Researcher: The target is a DUF3221 domain-containing protein from Halobacillus, possibly just one domain of it. Its sequence is: MKHTLLSAFIFILLTGCQHPSVVDVIEDGHSSSMEVTEVVDVTDFGDAKMVLYLTDQEGVNIKVSALVKKWHGWDLRSTTGFSASENELYARHSRWRVLPEEDPFNVLYGMVNSREVDSIEVETDDGYRQIPLHDTGVGRIFYAPNNAPPVRALDQEGNVLYEEDLSG

The starting design is a 72-residue minibinder: EKIKLKIKRKKGIVEYNEYKDDDGNYVIEAFKKDKGMLKIKLVNGKIVEKEYYGNPSLFKVDDEENEITIKD

A model of the two together, with the target as the first chain:
Amino acid sequence: MKHTLLSAFIFILLTGCQHPSVVDVIEDGHSSSMEVTEVVDVTDFGDAKMVLYLTDQEGVNIKVSALVKKWHGWDLRSTTGFSASENELYARHSRWRVLPEEDPFNVLYGMVNSREVDSIEVETDDGYRQIPLHDTGVGRIFYAPNNAPPVRALDQEGNVLYEEDLSG
Amino acid sequence: EKIKLKIKRKKGIVEYNEYKDDDGNYVIEAFKKDKGMLKIKLVNGKIVEKEYYGNPSLFKVDDEENEITIKD
């Protein structure tokens, strides 16, 4: 009983909404009007946050953004986006320069429409690695910071159903 | 008071990048992979520059409406 009450007290203290939320940073930082309808995932990558999210903006309703830390809060630095695809597997990458003095890196993103797909894997130096596949109202989407092709989609039994080579 | 860009898509998949340049102005890159790209610069939310790469007929820019259209 006491642990439950203590947890609620800590939660109340953490609601210091005086700092801009990830949603506020994203909505304020965009060049066009749009509302974030869902934050799907947030991953730390170096001094940046990488955010996968959905918007009400027709034609580019799936987005990935980089937020960089400033002394006064977070700043929206880069965004890539796309509309929902009907392809069995759709995968792309964008090259971002998040910080001025850093080398650009690739951000993989995409979606799957085949119901037979169970998992997404990306190639690394050590072989293929599984990445999270997120169920959303617009479909099953994924992203991976600092990753590049190839990408493959597998069924429940581990058979490769589709593969994308994004080098060309 | 706040001027925002309008983006329209007719059909098909559009890939899109947006970032700030060194002056804090937005640059927008809209792609039709292997077919073309539209690159625009915004100052105070308004379209001030546009550059076309590949097939320019894939894109329509309406400066008066502050609007871009990405065609199929």

Where does it sit?

Modeller: Its second strand pairs with the target's Arg77–Ser83 strand, near the target's Ser31 and Val60 loops and its Tyr90 and Arg92. All structures and binding effects here are computed, not measured. Each design is compared with the template, the best so far.

Researcher: The binder's Glu18 touches the target's His30, hydrogen-bonds to Ser31 and pairs backbones with Thr79. Is E18V bad news for binding?

Modeller: Yes, predicted binding suffers badly, and no reliable pose emerges. This polar spot probably suits glutamate's reach and charge.

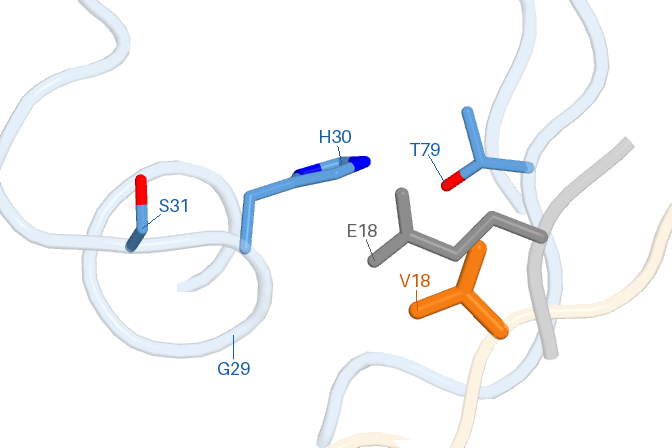
E18V near the target's His30, Ser31 and Thr79, with the old side chain gray, the new one orange and target residues blue. Throughout, dashed lines are the polar contacts of just the one model drawn; the description keeps to bonds found in a majority of the models.

Researcher: Tyr16 rests on the target's Val60, and its backbone bonds to Thr80 and Gly81. Should Y16M keep, gain or lose binding?

Modeller: It is predicted to gain a lot, and becomes the template. Methionine keeps the Val60 and Gly81 contacts, and may fit better because it is slim and flexible. The binder's N-terminal loop also shifts, with Lys2 replacing Lys4 as its link to the target's His30.

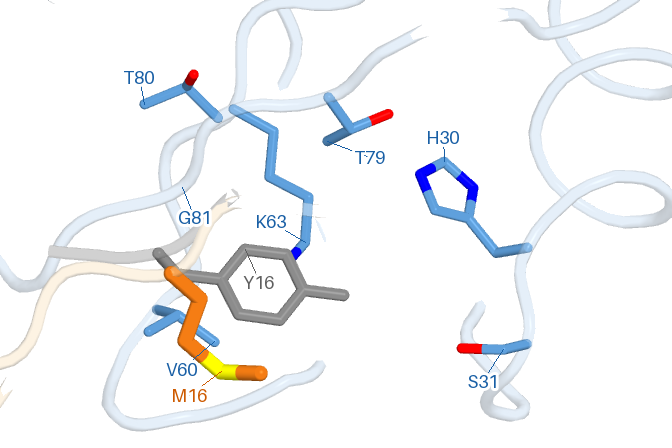
Y16M with the target's Val60, Thr80 and Gly81.

Researcher: Leu5 now only grazes the target's Gln57. Can L5Y out-bind the template?

Modeller: No, it is predicted to fall far short, with no dependable pose. Leucine's faint contact doesn't explain that.

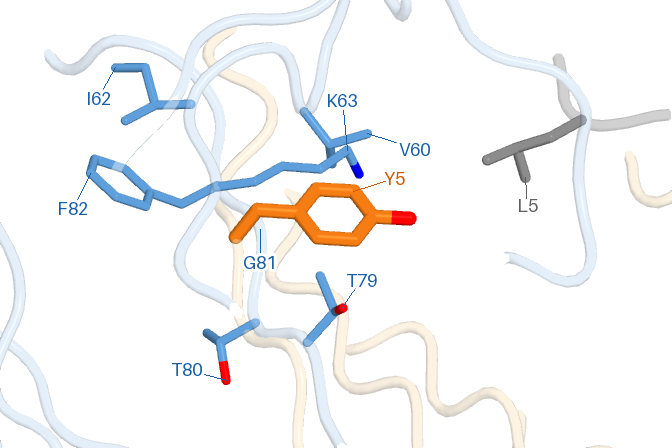
L5Y with the target's Val60, Ile62 and Thr79–Phe82.

Researcher: Ile3 pairs backbones with the target's Ser31. Does I3T hurt?

Modeller: No, the prediction is about neutral, and the template stays. Threonine has no lasting contact, but the binder's Lys4 takes over Lys2's bonds to the target's Glu27 and His30, perhaps compensating.

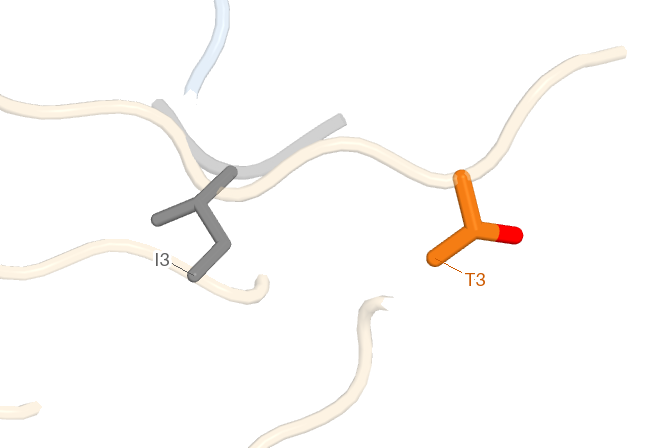
I3T, with no target residue close enough to draw.

Researcher: Tyr26, on the third strand, leans on the target's Ser31. What is expected of Y26T?

Modeller: It is likely to lose binding. Threonine still touches Ser31 and adds a hydrogen bond to it, while the binder's N-terminal loop rearranges. The broad ring may support this target loop better.

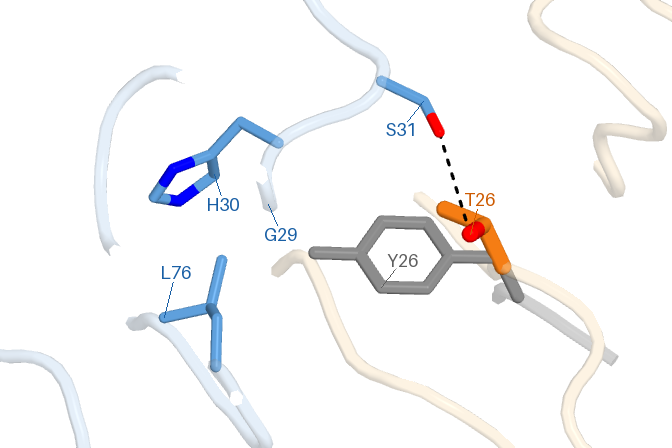
Y26T with the target's Gly29, His30 and Ser31.

Researcher: Back to Leu5 and its light touch on the target's Gln57. Can L5N beat the template?

Modeller: No, it falls far short in the prediction. Asparagine hydrogen-bonds to the target's Ser32, but the binder's Arg9 and Val14 lose bonds to Ala84 and Ser83. Since tyrosine also fares poorly, leucine's size and nonpolar character may help position the loop.

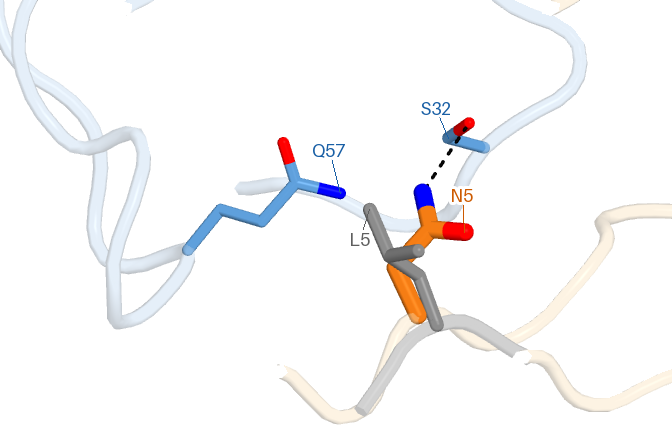
L5N with the target's Ser32 and Gln57.

Researcher: Lys2 bonds to the backbone of the target's Glu27, Asp28 and His30, and touches Ser31 and Ser32. Ile7 sits against Gly59 and Val60. Is K2H+I7T bad news?

Modeller: Yes, modelled binding drops sharply. His2 lies along the target's Ser31–Ser33 without those bonds, and Thr7 keeps only Gly59. Either loss could be responsible.

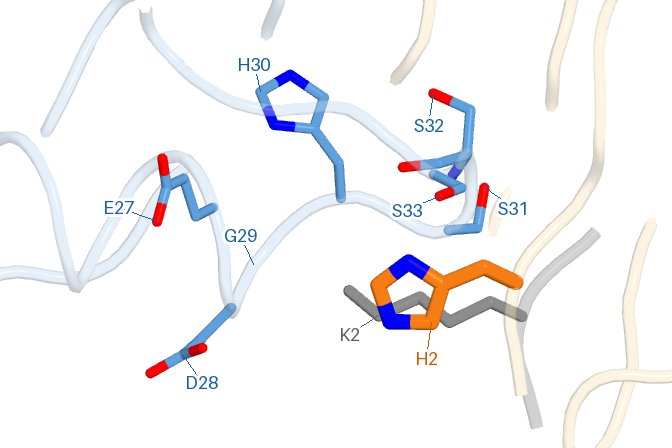
K2H, from K2H+I7T, with the target's Glu27–Ser33.

Researcher: Taking Ile7 alone, against the target's Gly59 and Val60, does I7E keep, gain or lose binding?

Modeller: It is expected to lose. Glutamate touches Glu58 and bonds to Gly59's backbone, but leaves Val60. Giving up that nonpolar contact probably costs more than the bond returns.

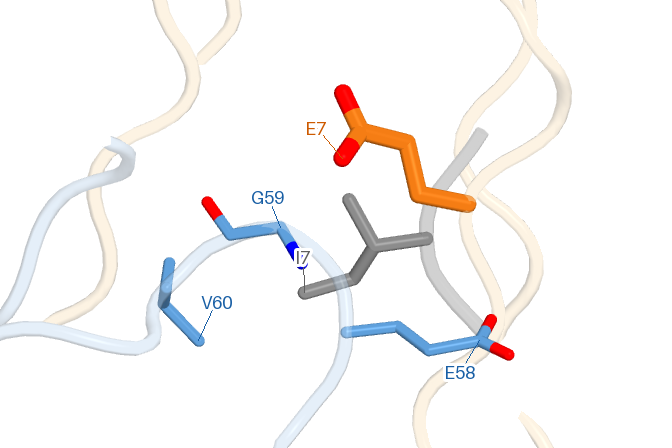
I7E with the target's Glu58, Gly59 and Val60.

Researcher: Glu15 hydrogen-bonds to the target's Tyr90 and forms a salt bridge with Arg92. Can E15D do better?

Modeller: No, it is predicted to fall short. Aspartate bonds to Tyr90 and Tyr109 but loses Arg92. It has the same charge, so the shorter reach is the likely problem.

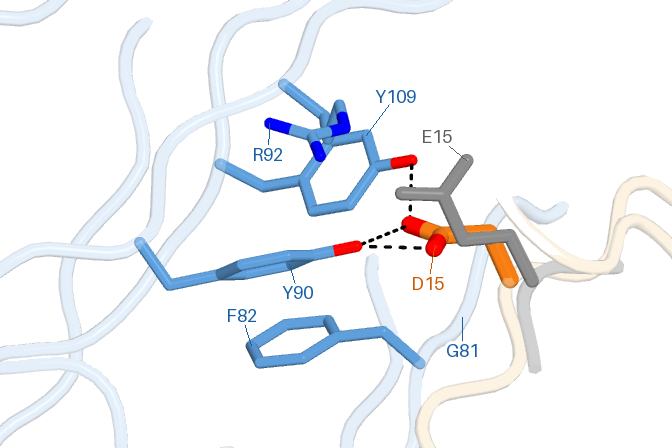
E15D with the target's Tyr90, Arg92 and Tyr109.

Researcher: Arg9 touches the target's Ser83 and bonds to Ala84's backbone, while Glu18 holds Ser31 and Thr79. Does R9K+E18L harm binding?

Modeller: Yes, severely in the prediction, and no trustworthy pose remains. Losing Glu18 could be enough, given the valine result, but the two mutations aren't separated.

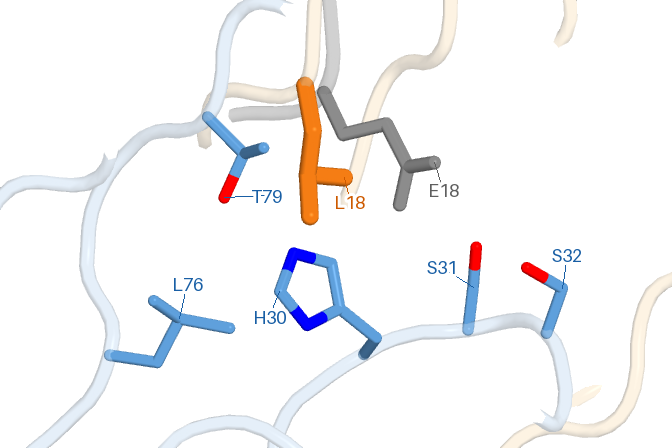
E18L, from R9K+E18L, with the target's Ser31, Ser32 and Thr79.

Researcher: What is the outlook for E18F, replacing those same Glu18 bonds to the target's Ser31 and Thr79?

Modeller: A large predicted loss, with no settled pose. The ring offers bulk, but presumably nothing to replace the hydrogen bond to serine.

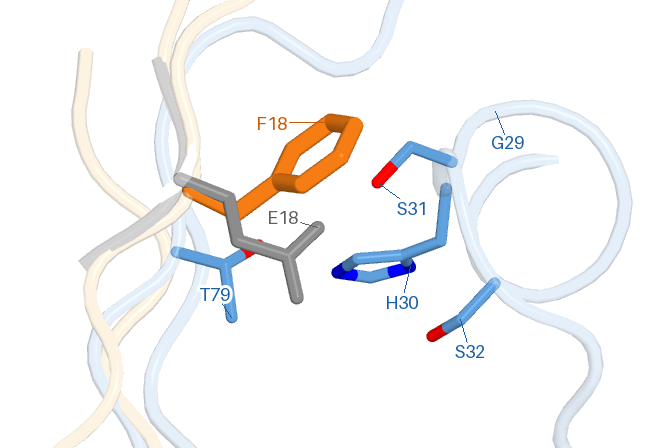
E18F with the target's Gly29–Ser32 and Thr79.

Researcher: Can E18I, at that Ser31 and Thr79 contact, outdo the template?

Modeller: No, it is predicted to fall far short, and the pose is again uncertain. Isoleucine generally favors strands, which apparently can't make up for losing the carboxylate.

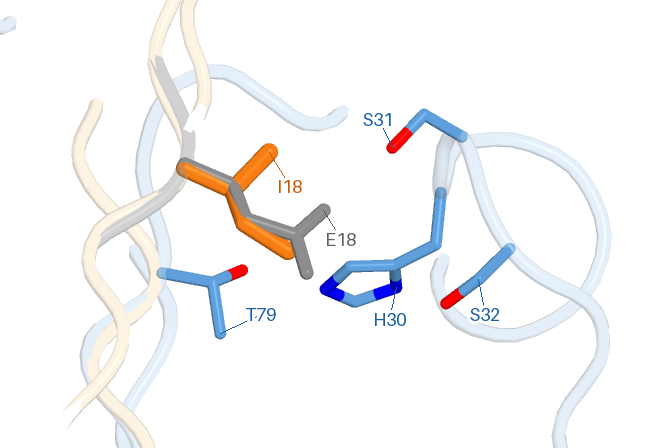
E18I with the target's His30–Ser32 and Thr79.

Researcher: Ile13 touches the target's Tyr90, and Glu15 engages Tyr90 and Arg92. Is I13M+E15Y bad news?

Modeller: No, it is computed to be roughly neutral, so neither mutation is carried forward. Met13 touches Ser85 as well as Tyr90. Tyr15 gives up the salt bridge and the Tyr90 bond, but lies against Phe82 and Arg92 and hydrogen-bonds to the arginine. Gains and losses may cancel.

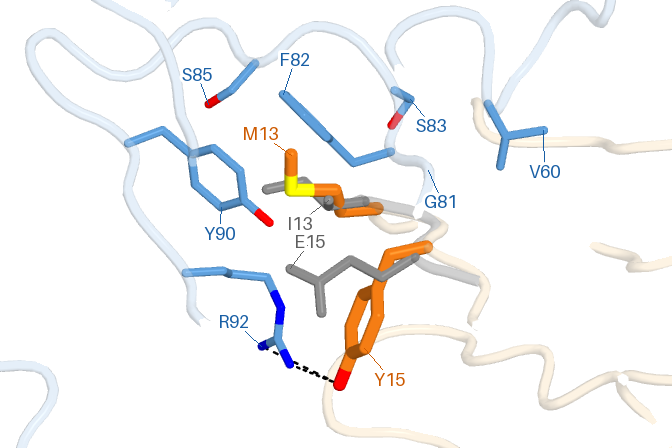
I13M+E15Y with the target's Phe82, Ser85, Tyr90 and Arg92.

Researcher: Would E18N, in place of the glutamate bonded to the target's Ser31 and Thr79, keep, gain or lose binding?

Modeller: It is likely to lose heavily. Asparagine retains both bonds, so the contacts don't explain it. Glutamate's length or charge seems to matter beyond simple polarity.

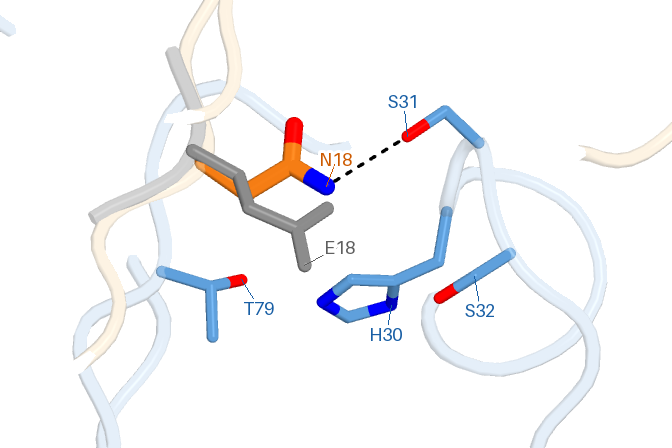
E18N with the target's His30–Ser32 and Thr79.

Researcher: Val14 rests on the target's Val60 and pairs backbones with Ser83. Can V14H out-bind the template?

Modeller: No, it is predicted to fall far short. Histidine keeps the pairing but loses Val60, and the binder's Arg9 releases Ser83 and Ala84. A larger, polar ring probably fits this nonpolar spot poorly.

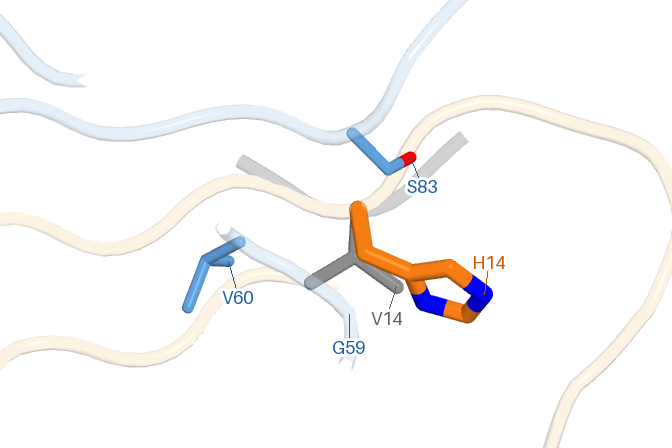
V14H with the target's Gly59, Val60 and Ser83.

Researcher: Ile7 covers the target's Gly59 and Val60, and Ile13 touches Tyr90. Does I7Y+I13M hurt binding?

Modeller: No, predicted binding rises greatly, making this the template. Tyr7 keeps both contacts, adds Gln57 and pairs backbones with Glu58. Met13 spreads across Phe82, Ala84, Ser85 and Tyr90, and the binder's N-terminal backbone gains bonds to Ser32 and Ser33. Wider packing plausibly helps, though neither mutation can be credited alone.

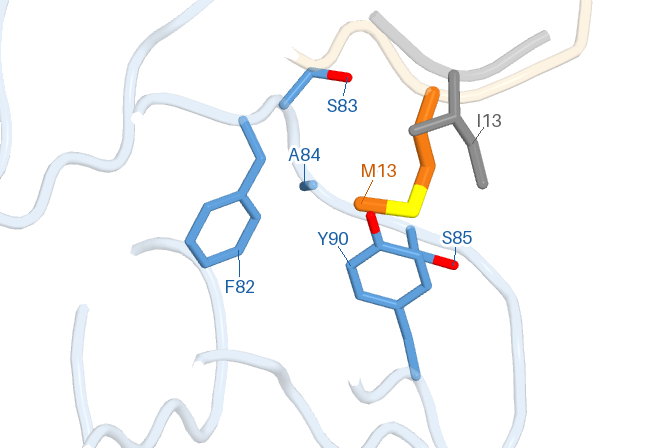
I13M, from I7Y+I13M, with the target's Phe82–Ser85 and Tyr90.

Researcher: Which design is best overall?

Modeller: I7Y+I13M+Y16M, which has a confidently modelled interface and is predicted to bind far better than the start: EKIKLKYKRKKGMVEMNEYKDDDGNYVIEAFKKDKGMLKIKLVNGKIVEKEYYGNPSLFKVDDEENEITIKD

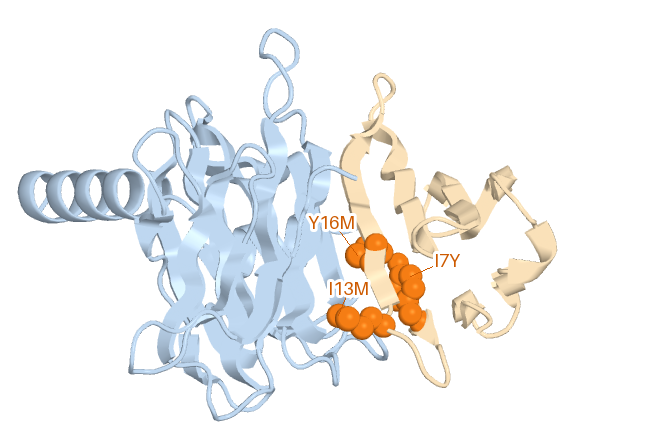
The final complex, with the target pale blue, the binder pale orange and the changed side chains as orange spheres.

Researcher: What does this target want from a binder?

Modeller: The predictions favor a strand, binder residues 14–18, paired with the target's Thr79–Ser83. Around the target's Val60 they favor nonpolar packing from Val14, Met16 and Tyr7, the last together with Met13 reaching toward Phe82 and Tyr90. Beside the target's Ser31 they favor glutamate at 18, where every replacement fares far worse, and tyrosine at 26. Position 15 seems to need enough length to reach the target's Arg92, as glutamate does.

In the binder's N-terminal loop, the predictions favor keeping Leu5 and, less certainly, Lys2, while position 3 tolerates threonine. They argue against shortening Glu15 or Glu18, putting nonpolar residues at 18, and trading contact with the target's Val60 for a polar group.